Client: My target is a FadR family transcriptional regulator from Pseudomonadota, with this sequence: MSVSSQITSDQSRNGTGSRNGHLPDEIAQDLSAKIASGALSVGDRLPSERDLCTQYAVSRAVVREALSQLKSDGLVAARAGSGVYVTQRDSTNAFRFQNFSVSDLSRLEEAMELLVTIEVAATRIAAKRRTPEDLKRIKRALIGMEYAIASDRLGDEEDYQFHQAIVEATHNQHFISLCQHLEASARNIIRQARSNTRTNHAELLDAVQDEHKAIFKALEDGDEEAAAEAAARHLRNASQRIRIYLASSF

The starting design is a 70-residue minibinder: NEAKKRRLRRILAAAFELLALPEGEVERREELKRFIRRETKKALAAETDPDERERLEFRVRLVTELVLDP

Folding the sequences together gives this model.
Amino acid sequence: MSVSSQITSDQSRNGTGSRNGHLPDEIAQDLSAKIASGALSVGDRLPSERDLCTQYAVSRAVVREALSQLKSDGLVAARAGSGVYVTQRDSTNAFRFQNFSVSDLSRLEEAMELLVTIEVAATRIAAKRRTPEDLKRIKRALIGMEYAIASDRLGDEEDYQFHQAIVEATHNQHFISLCQHLEASARNIIRQARSNTRTNHAELLDAVQDEHKAIFKALEDGDEEAAAEAAARHLRNASQRIRIYLASSF
Amino acid sequence: NEAKKRRLRRILAAAFELLALPEGEVERREELKRFIRRETKKALAAETDPDERERLEFRVRLVTELVLDP
Repeated sequence: MSVSSQITSDQSRNGTGSRNGHLPDEIAQDLSAKIASGALSVGDRLPSERDLCTQYAVSRAVVREALSQLKSDGLVAARAGSGVYVTQRDSTNAFRFQNFSVSDLSRLEEAMELLVTIEVAATRIAAKRRTPEDLKRIKRALIGMEYAIASDRLGDEEDYQFHQAIVEATHNQHFISLCQHLEASARNIIRQARSNTRTNHAELLDAVQDEHKAIFKALEDGDEEAAAEAAARHLRNASQRIRIYLASSF
Repeated sequence: NEAKKRRLRRILAAAFELLALPEGEVERREELKRFIRRETKKALAAETDPDERERLEFRVRLVTELVLDP
């Protein structure tokens, strides 16, 4: 008789700090460490997706995302009908970050500086290049955040989609790929900072949505400088909200 | 309080549908715009707490500017 097994099978996504967003990165890091140490050698076959699901107690989707990260890093490759094999010991991906960790604040601040700088530039470019379809996707994400808030949900997925939609409006695959890596790496800390803001600083939620609206307005107008300025203000304020969260965590 | 949240969710769901409809769906689009206008007015009229009214006015403005006044 185990109450914990019922809890783990329940859809308990109700804002109490689910760790599902971190599991792909954690699995990828664990496998990368095994490759680097030689516990998995070049030419070795990885455990199957089924075996990895069992070993790490996660869904197939989580395992596939972890394997995708390893493939993107050049550490493993699929062989049709034979499985996934280690191809090299060291990653060749120049912009691979470790998970954002509160235990390494200087590296977190460096990563946030890069993310802010690149996403401000992407937003400026998006203002020049956006199409009506791009604006429609950005609008949908913005209204989705309002819907999440009205539904007592965190809105972290909708926030992620908002920033992704803006970066896609650059129509530059290199910006899209780089910003996707940066946003994915920061996703868990951003989610925790949003939770802290909702719980402890609810008066800031309207300010956050004002910041998002200002970015959208500048994009709608095609105003590159206004878009960059609105994005910079928002992302600097978001960085400060992360700092407030981290300060309350210690 | 739950009734107010349900009204806001219905308004936002209508905004979602409106954003997804093709421009050629003129009658359905106008029906949704009328629904959004009517229900936001009802929501504002029903809110008597000044702080909650200010927050609601902000959210209503966001919705109407994004979907009614593009």

How does it sit on the target?

Consultant: All the structures and outcomes here come from computational predictions of the interface, not from measurements. The binder lays its first and third helices against a helical face of the target. On helix 1, Leu12 rests on the target's Glu146 and Tyr147, while Phe16 covers the target's Arg140, Ile143, Gly144 and Tyr147. On helix 3, Leu62 and Leu66 meet a patch that includes the target's Leu142, Ile143 and Phe216. Salt bridges link the binder's Lys5, Arg59 and Glu65 to the target's Asp152, Glu146 and Lys213, respectively. This is our first baseline, and any candidate that improves on the baseline replaces it.

Client: What does A15M, in helix 1, do?

Consultant: It is expected to reduce affinity sharply, so the baseline stands. The binder's Ala15 just grazes the target's Ile143, and with methionine there the binder has no reliable placement. The likely reason is too little room for a long side chain.

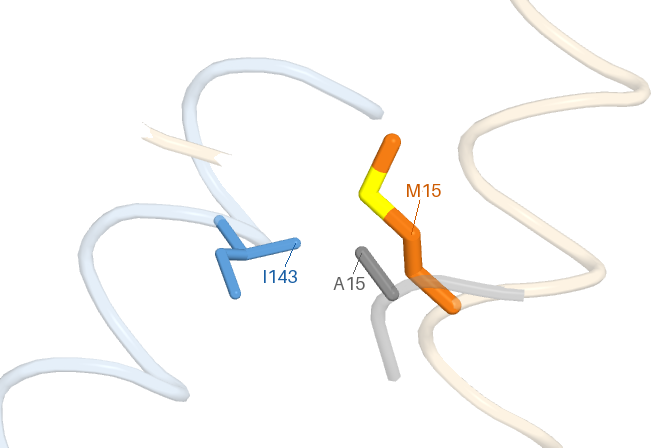
A15M beside the target's Ile143, with the old side chain in gray, the new one in orange and the target residue in blue. Here and below, any dashes link polar atoms that lie close in one sampled model; the description keeps to bonds found in a majority of the models.

Client: How about E25D together with D69E?

Consultant: The modelled interaction gets stronger, and both changes enter the baseline. These binder positions lie in loops and keep their negative charge, one side chain shortening and the other lengthening. Neither has a lasting contact with the target before or after, so the contacts don't explain the gain.

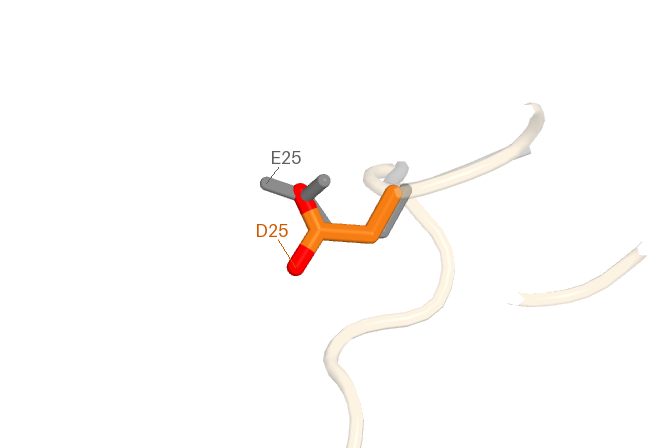
E25D in the binder, with no target residue near enough to draw.

Client: And L12H, in helix 1?

Consultant: That is a large predicted loss, and leucine stays. The binder's Leu12 lies against the target's Glu146 and Tyr147, whereas the histidine candidate finds no convincing pose. A flat, polar ring is probably a poor substitute for leucine's shape and oily surface.

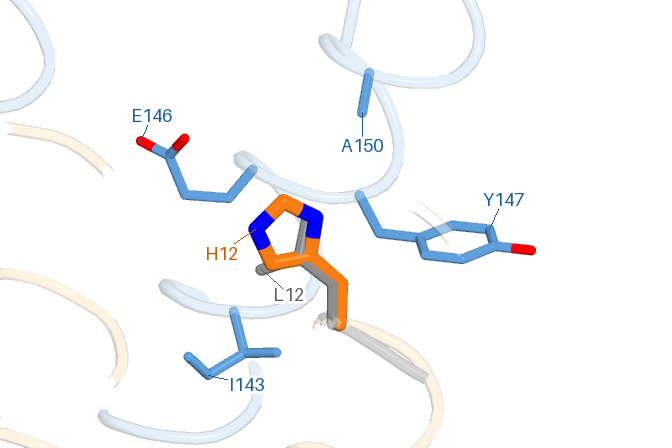
L12H laid onto the earlier design's pose, with the target's Ile143, Glu146, Tyr147 and Ala150.

Client: What happens with K5V and A13T, on the same helix?

Consultant: The pair is predicted to be tolerated, without a gain, and is not kept. Binder position 5 trades its salt bridge to the target's Asp152 for a faint touch on Ala150, while the new Thr13 hydrogen-bonds to the target's Tyr147. The binder also shifts, pairing its Arg61 with the target's Glu220 but giving up some helix 1 packing. These effects may cancel.

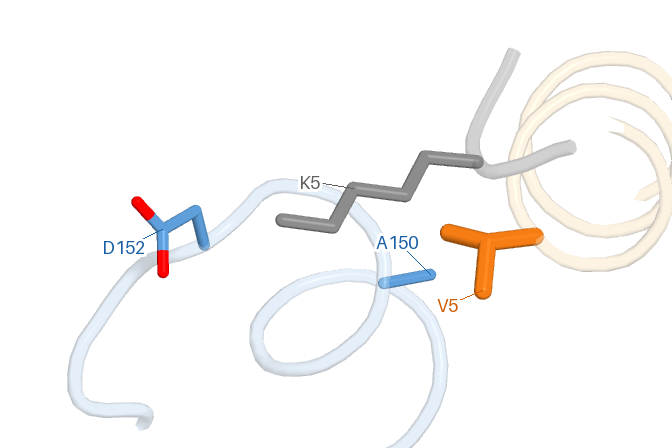
K5V near the target's Ala150 and Asp152.

Client: What about E65W, in helix 3?

Consultant: This candidate is predicted to bind far more weakly and is dropped. The binder's Glu65 pairs with the target's Lys213, and with tryptophan no dependable complex emerges. Removing a negative charge beside a lysine-rich surface could be responsible, as could adding a bulky ring.

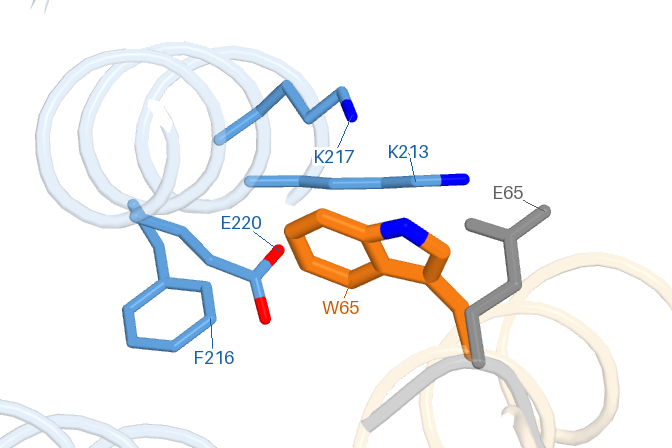
E65W with the target's Lys213, Phe216, Lys217 and Glu220.

Client: Suppose helix 1 takes both L12I and A15K.

Consultant: The modelled interaction gets much weaker, so neither is adopted. In the baseline, Leu12 meets the target's Glu146 and Tyr147, and Ala15 now sits against the target's Ile143. The candidate cannot be placed with confidence. A long, charged lysine beside that nonpolar residue is a plausible culprit, in keeping with A15M, but isoleucine may contribute too.

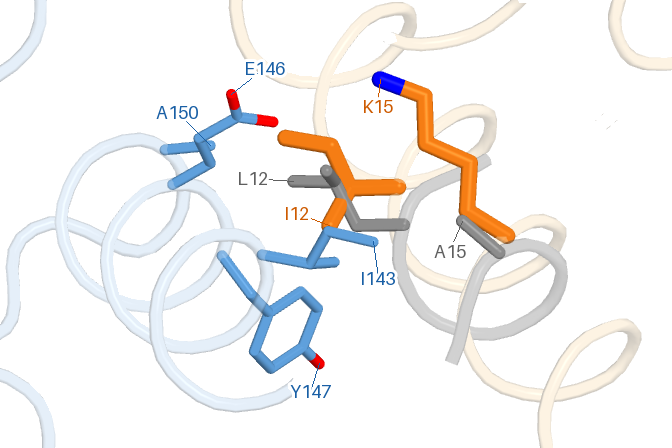
L12I and A15K among the target's Ile143, Glu146, Tyr147 and Ala150.

Client: How does A13I in helix 1 fare with L62V in helix 3?

Consultant: Together they are expected to reduce affinity, and the baseline holds. The binder's Ile13 leans on the target's Tyr147, which alanine hardly reaches. At binder position 62, valine keeps contact with the target's Lys213 but exchanges Glu146 for Leu142. Valine is shorter than leucine and less comfortable in a helix, which might outweigh the added packing, though the two changes can't be separated.

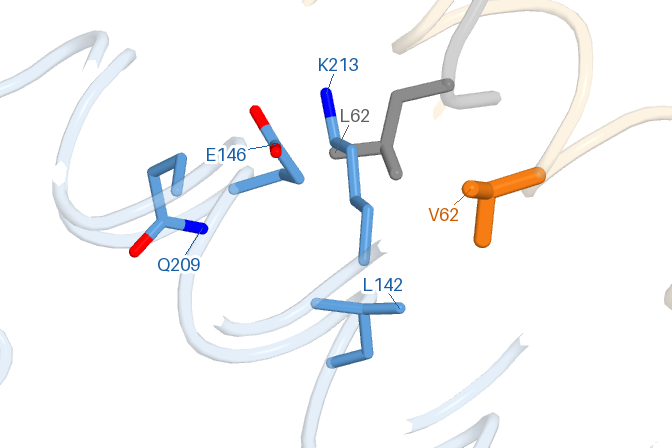
L62V with the target's Leu142, Glu146, Gln209 and Lys213.

Client: And R9T in helix 1 with R61Q in helix 3?

Consultant: Predicted affinity stays about level, and both arginines remain. The binder's Thr9 preserves a hydrogen bond to the backbone of the target's Ala150 but loses arginine's packing against Tyr147, Ala150 and Ser151. Gln61 removes a positive binder charge from beside the target's Lys213. The pose moves as well, so relief of repulsion and fresh contacts may offset what is lost.

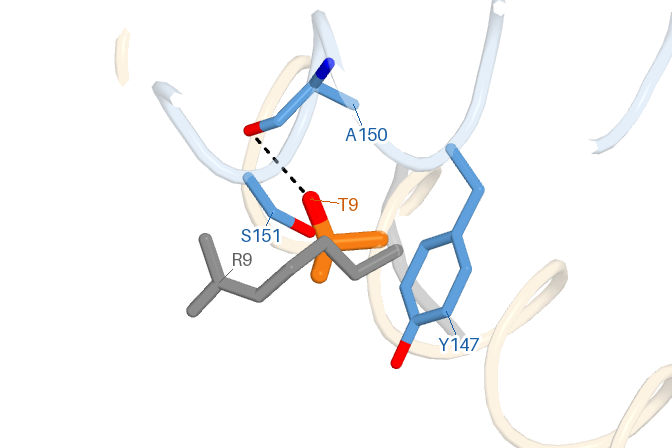
R9T beside the target's Tyr147, Ala150 and Ser151.

Client: What comes of L19V with F58L?

Consultant: The modelled interaction is essentially unchanged, as is the baseline. On helix 1, Val19 still reaches the target's Lys139 and Arg140. On helix 3, Leu58 loses phenylalanine's contacts with the target's Asp206, Gln209 and Asp210. That suggests the ring contributes little while it lies on this polar patch.

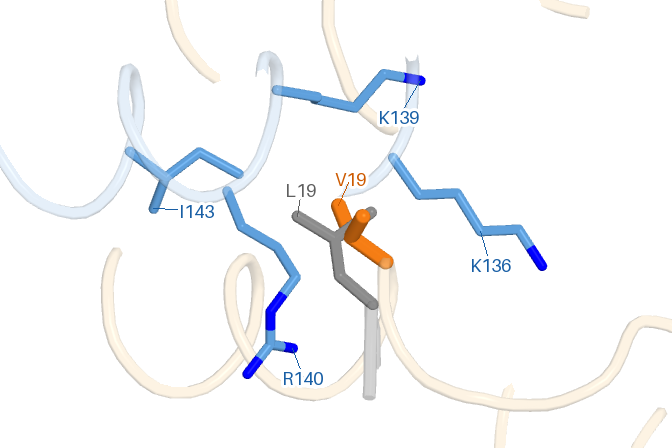
L19V with the target's Lys136, Lys139, Arg140 and Ile143.

Client: What about K5A plus E65M?

Consultant: That combination is predicted to be severely damaging and is set aside. Neither new side chain can form the baseline's salt bridges to the target's Asp152 and Lys213, and the binder's placement becomes uncertain. Alongside E65W, this suggests that binder position 65 needs its negative charge, although K5A may share the blame.

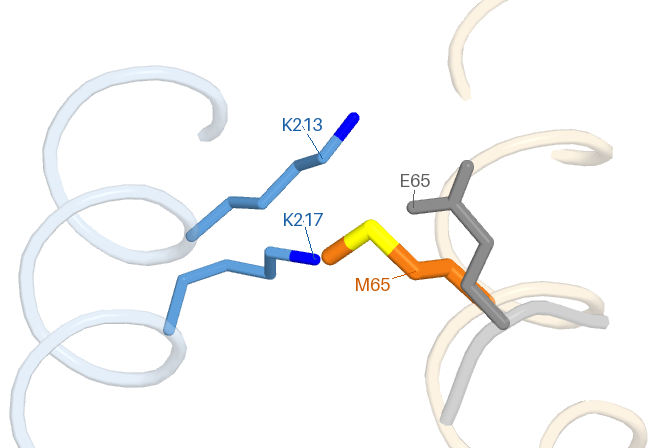
E65M near the target's Lys213 and Lys217.

Client: And L66N, near the end of helix 3?

Consultant: Expected affinity falls steeply, so leucine is retained. The binder's Leu66 nestles against the target's Leu142, Ile143 and Phe216, and its backbone hydrogen-bonds to the target's Lys139. Asparagine yields no trustworthy pose. Its small, polar amide presumably cannot cover that hydrophobic patch.

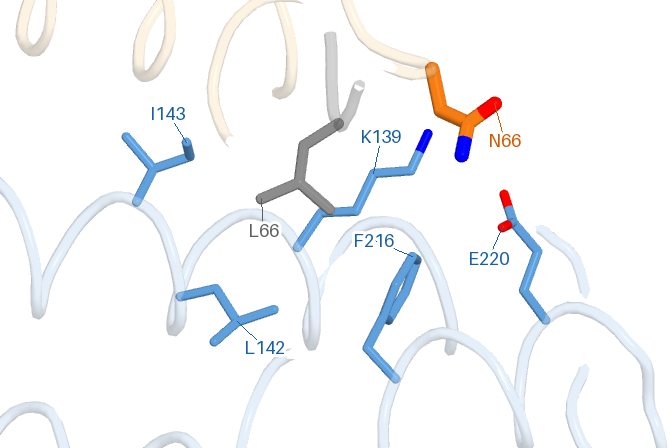
L66N laid onto the earlier design's pose, with the target's Lys139, Leu142, Ile143, Phe216 and Glu220.

Client: What does K5L do alone?

Consultant: It gives a predicted loss and is not carried forward. The binder's salt bridge to the target's Asp152 disappears, and leucine only brushes the target's Ala150. A new bridge from the binder's Arg55 to the target's Asp206 apparently doesn't compensate. Positive charge may help at this edge, though the K5V candidate shows it can be spared in some settings.

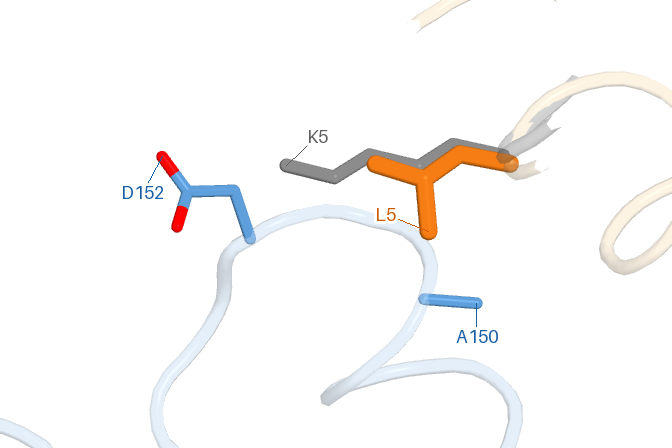
K5L near the target's Ala150 and Asp152.

Client: How about K5R together with L62M?

Consultant: This candidate is predicted to bind much more tightly and becomes the baseline. The binder's Arg5 rests on the target's Ala150, without the old bridge to Asp152. Where the binder's Leu62 lies on the target's charged Glu146 and Lys213, Met62 reaches the target's Lys139, Ile143 and Phe216. The binder repositions, so that its Phe58 leaves the target's Gln209 and Asp210 for Leu142, and its Arg55 pairs with the target's Asp210. Flexible methionine plausibly allows a better fit to the hydrophobic patch, but neither change is tested alone, so the credit belongs to the pair.

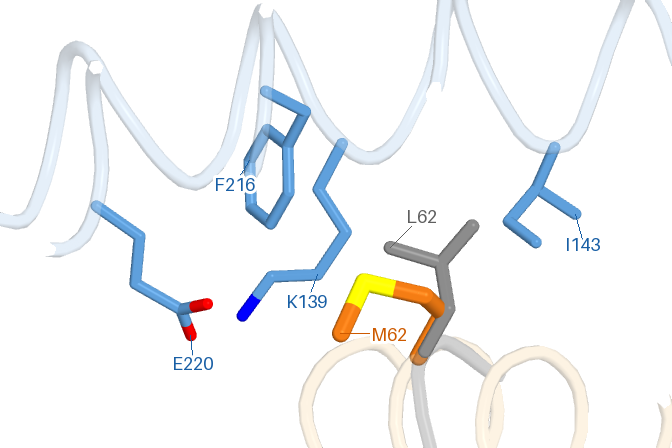
L62M with the old binder laid onto the new pose, beside the target's Lys139, Ile143, Phe216 and Glu220.

Client: What about K42A, in helix 2?

Consultant: It is expected to enhance affinity, and it joins the baseline. Neither lysine nor alanine holds a contact with the target here, although a salt bridge appears elsewhere, between the binder's Glu54 and the target's Lys213. Alanine favors helices and might steady the fold, but the contacts give no direct explanation.

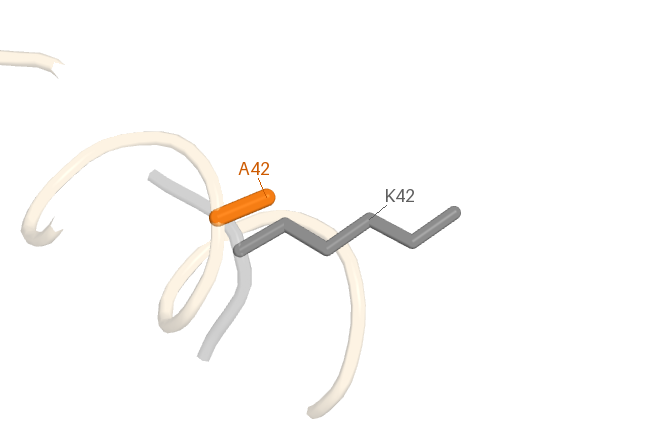
K42A in the binder, with no target residue close enough to show.

Client: And L12I paired with R55K?

Consultant: The modelled interaction weakens, and the baseline is kept. The binder's Ile12 still meets the target's Glu146 and Tyr147 and adds Ile143. On helix 3, Lys55 keeps the salt bridge to the target's Asp206 but loses the one to Asp210, and the binder's Glu54 parts from the target's Lys213. Arginine's broad charged group may span the aspartates better, though isoleucine could also carry a cost.

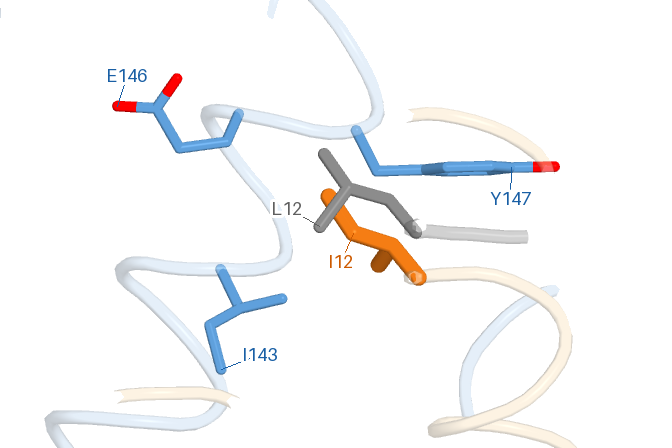
L12I with the target's Ile143, Glu146 and Tyr147.

Client: What does L12V do?

Consultant: It is predicted to be highly damaging and is rejected. Valine keeps contact with the target's Tyr147 but no longer reaches Glu146. The pose shifts, separating the binder's Ala13 from the target's Tyr147 and its Glu54 from the target's Lys213. Hydrophobicity alone seems insufficient here, and leucine's reach and shape probably matter.

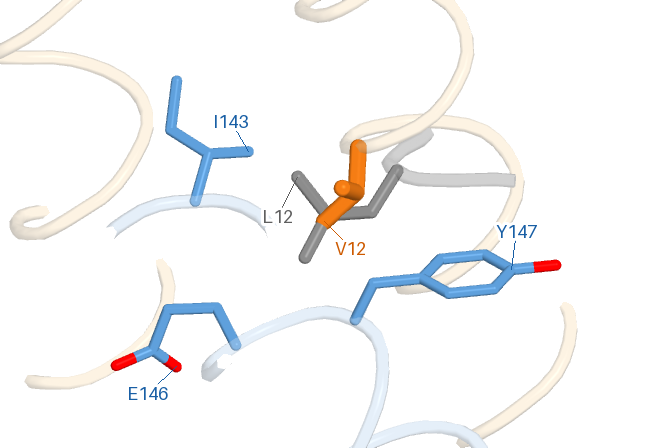
L12V with the target's Ile143, Glu146 and Tyr147.

Client: Which design comes out best overall?

Consultant: The one carrying K5R, E25D, K42A, L62M and D69E, which is predicted to bind far more tightly than the start. Its sequence is: NEAKRRRLRRILAAAFELLALPEGDVERREELKRFIRRETKAALAAETDPDERERLEFRVRMVTELVLEP

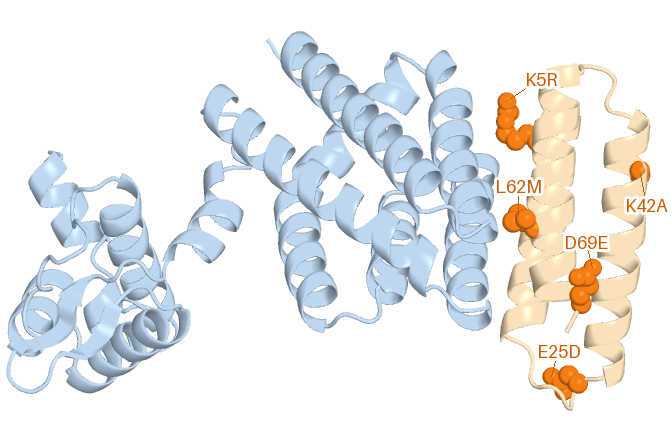
The whole final complex, with the target in pale blue, the binder in pale orange and the side chains that differ from the start as orange spheres.

Client: So what does this target want from a binder?

Consultant: The predictions favor a hydrophobic center bordered by complementary charges. On helix 1, that means leucine at 12 against the target's Glu146 and Tyr147, and a small residue at 15. The binder's Phe16 covers the target's Ile143 and Tyr147, though it is never varied. On helix 3, they favor methionine at 62, seen only together with Arg5, against the target's Ile143 and Phe216. They also favor leucine at 66, which ends up along the target's Lys136, Lys139 and Arg140. The binder's Phe58 seems dispensable in the earlier pose but lies on the target's Leu142 and Phe216 in the final one.

Around that center, the predictions favor glutamate at 65, now paired with the target's Lys139, and probably arginine at 55, facing the target's Asp206 and Asp210. The binder's Glu54, Arg59 and Arg61 add bridges to the target's Lys213, Glu146 and Glu220, respectively. The changes to avoid appear to be long side chains at 15, histidine or valine at 12, uncharged replacements at 65, a small polar residue at 66, and leucine at 5. Positions away from the interface also deserve attention, since predicted gains arise there too.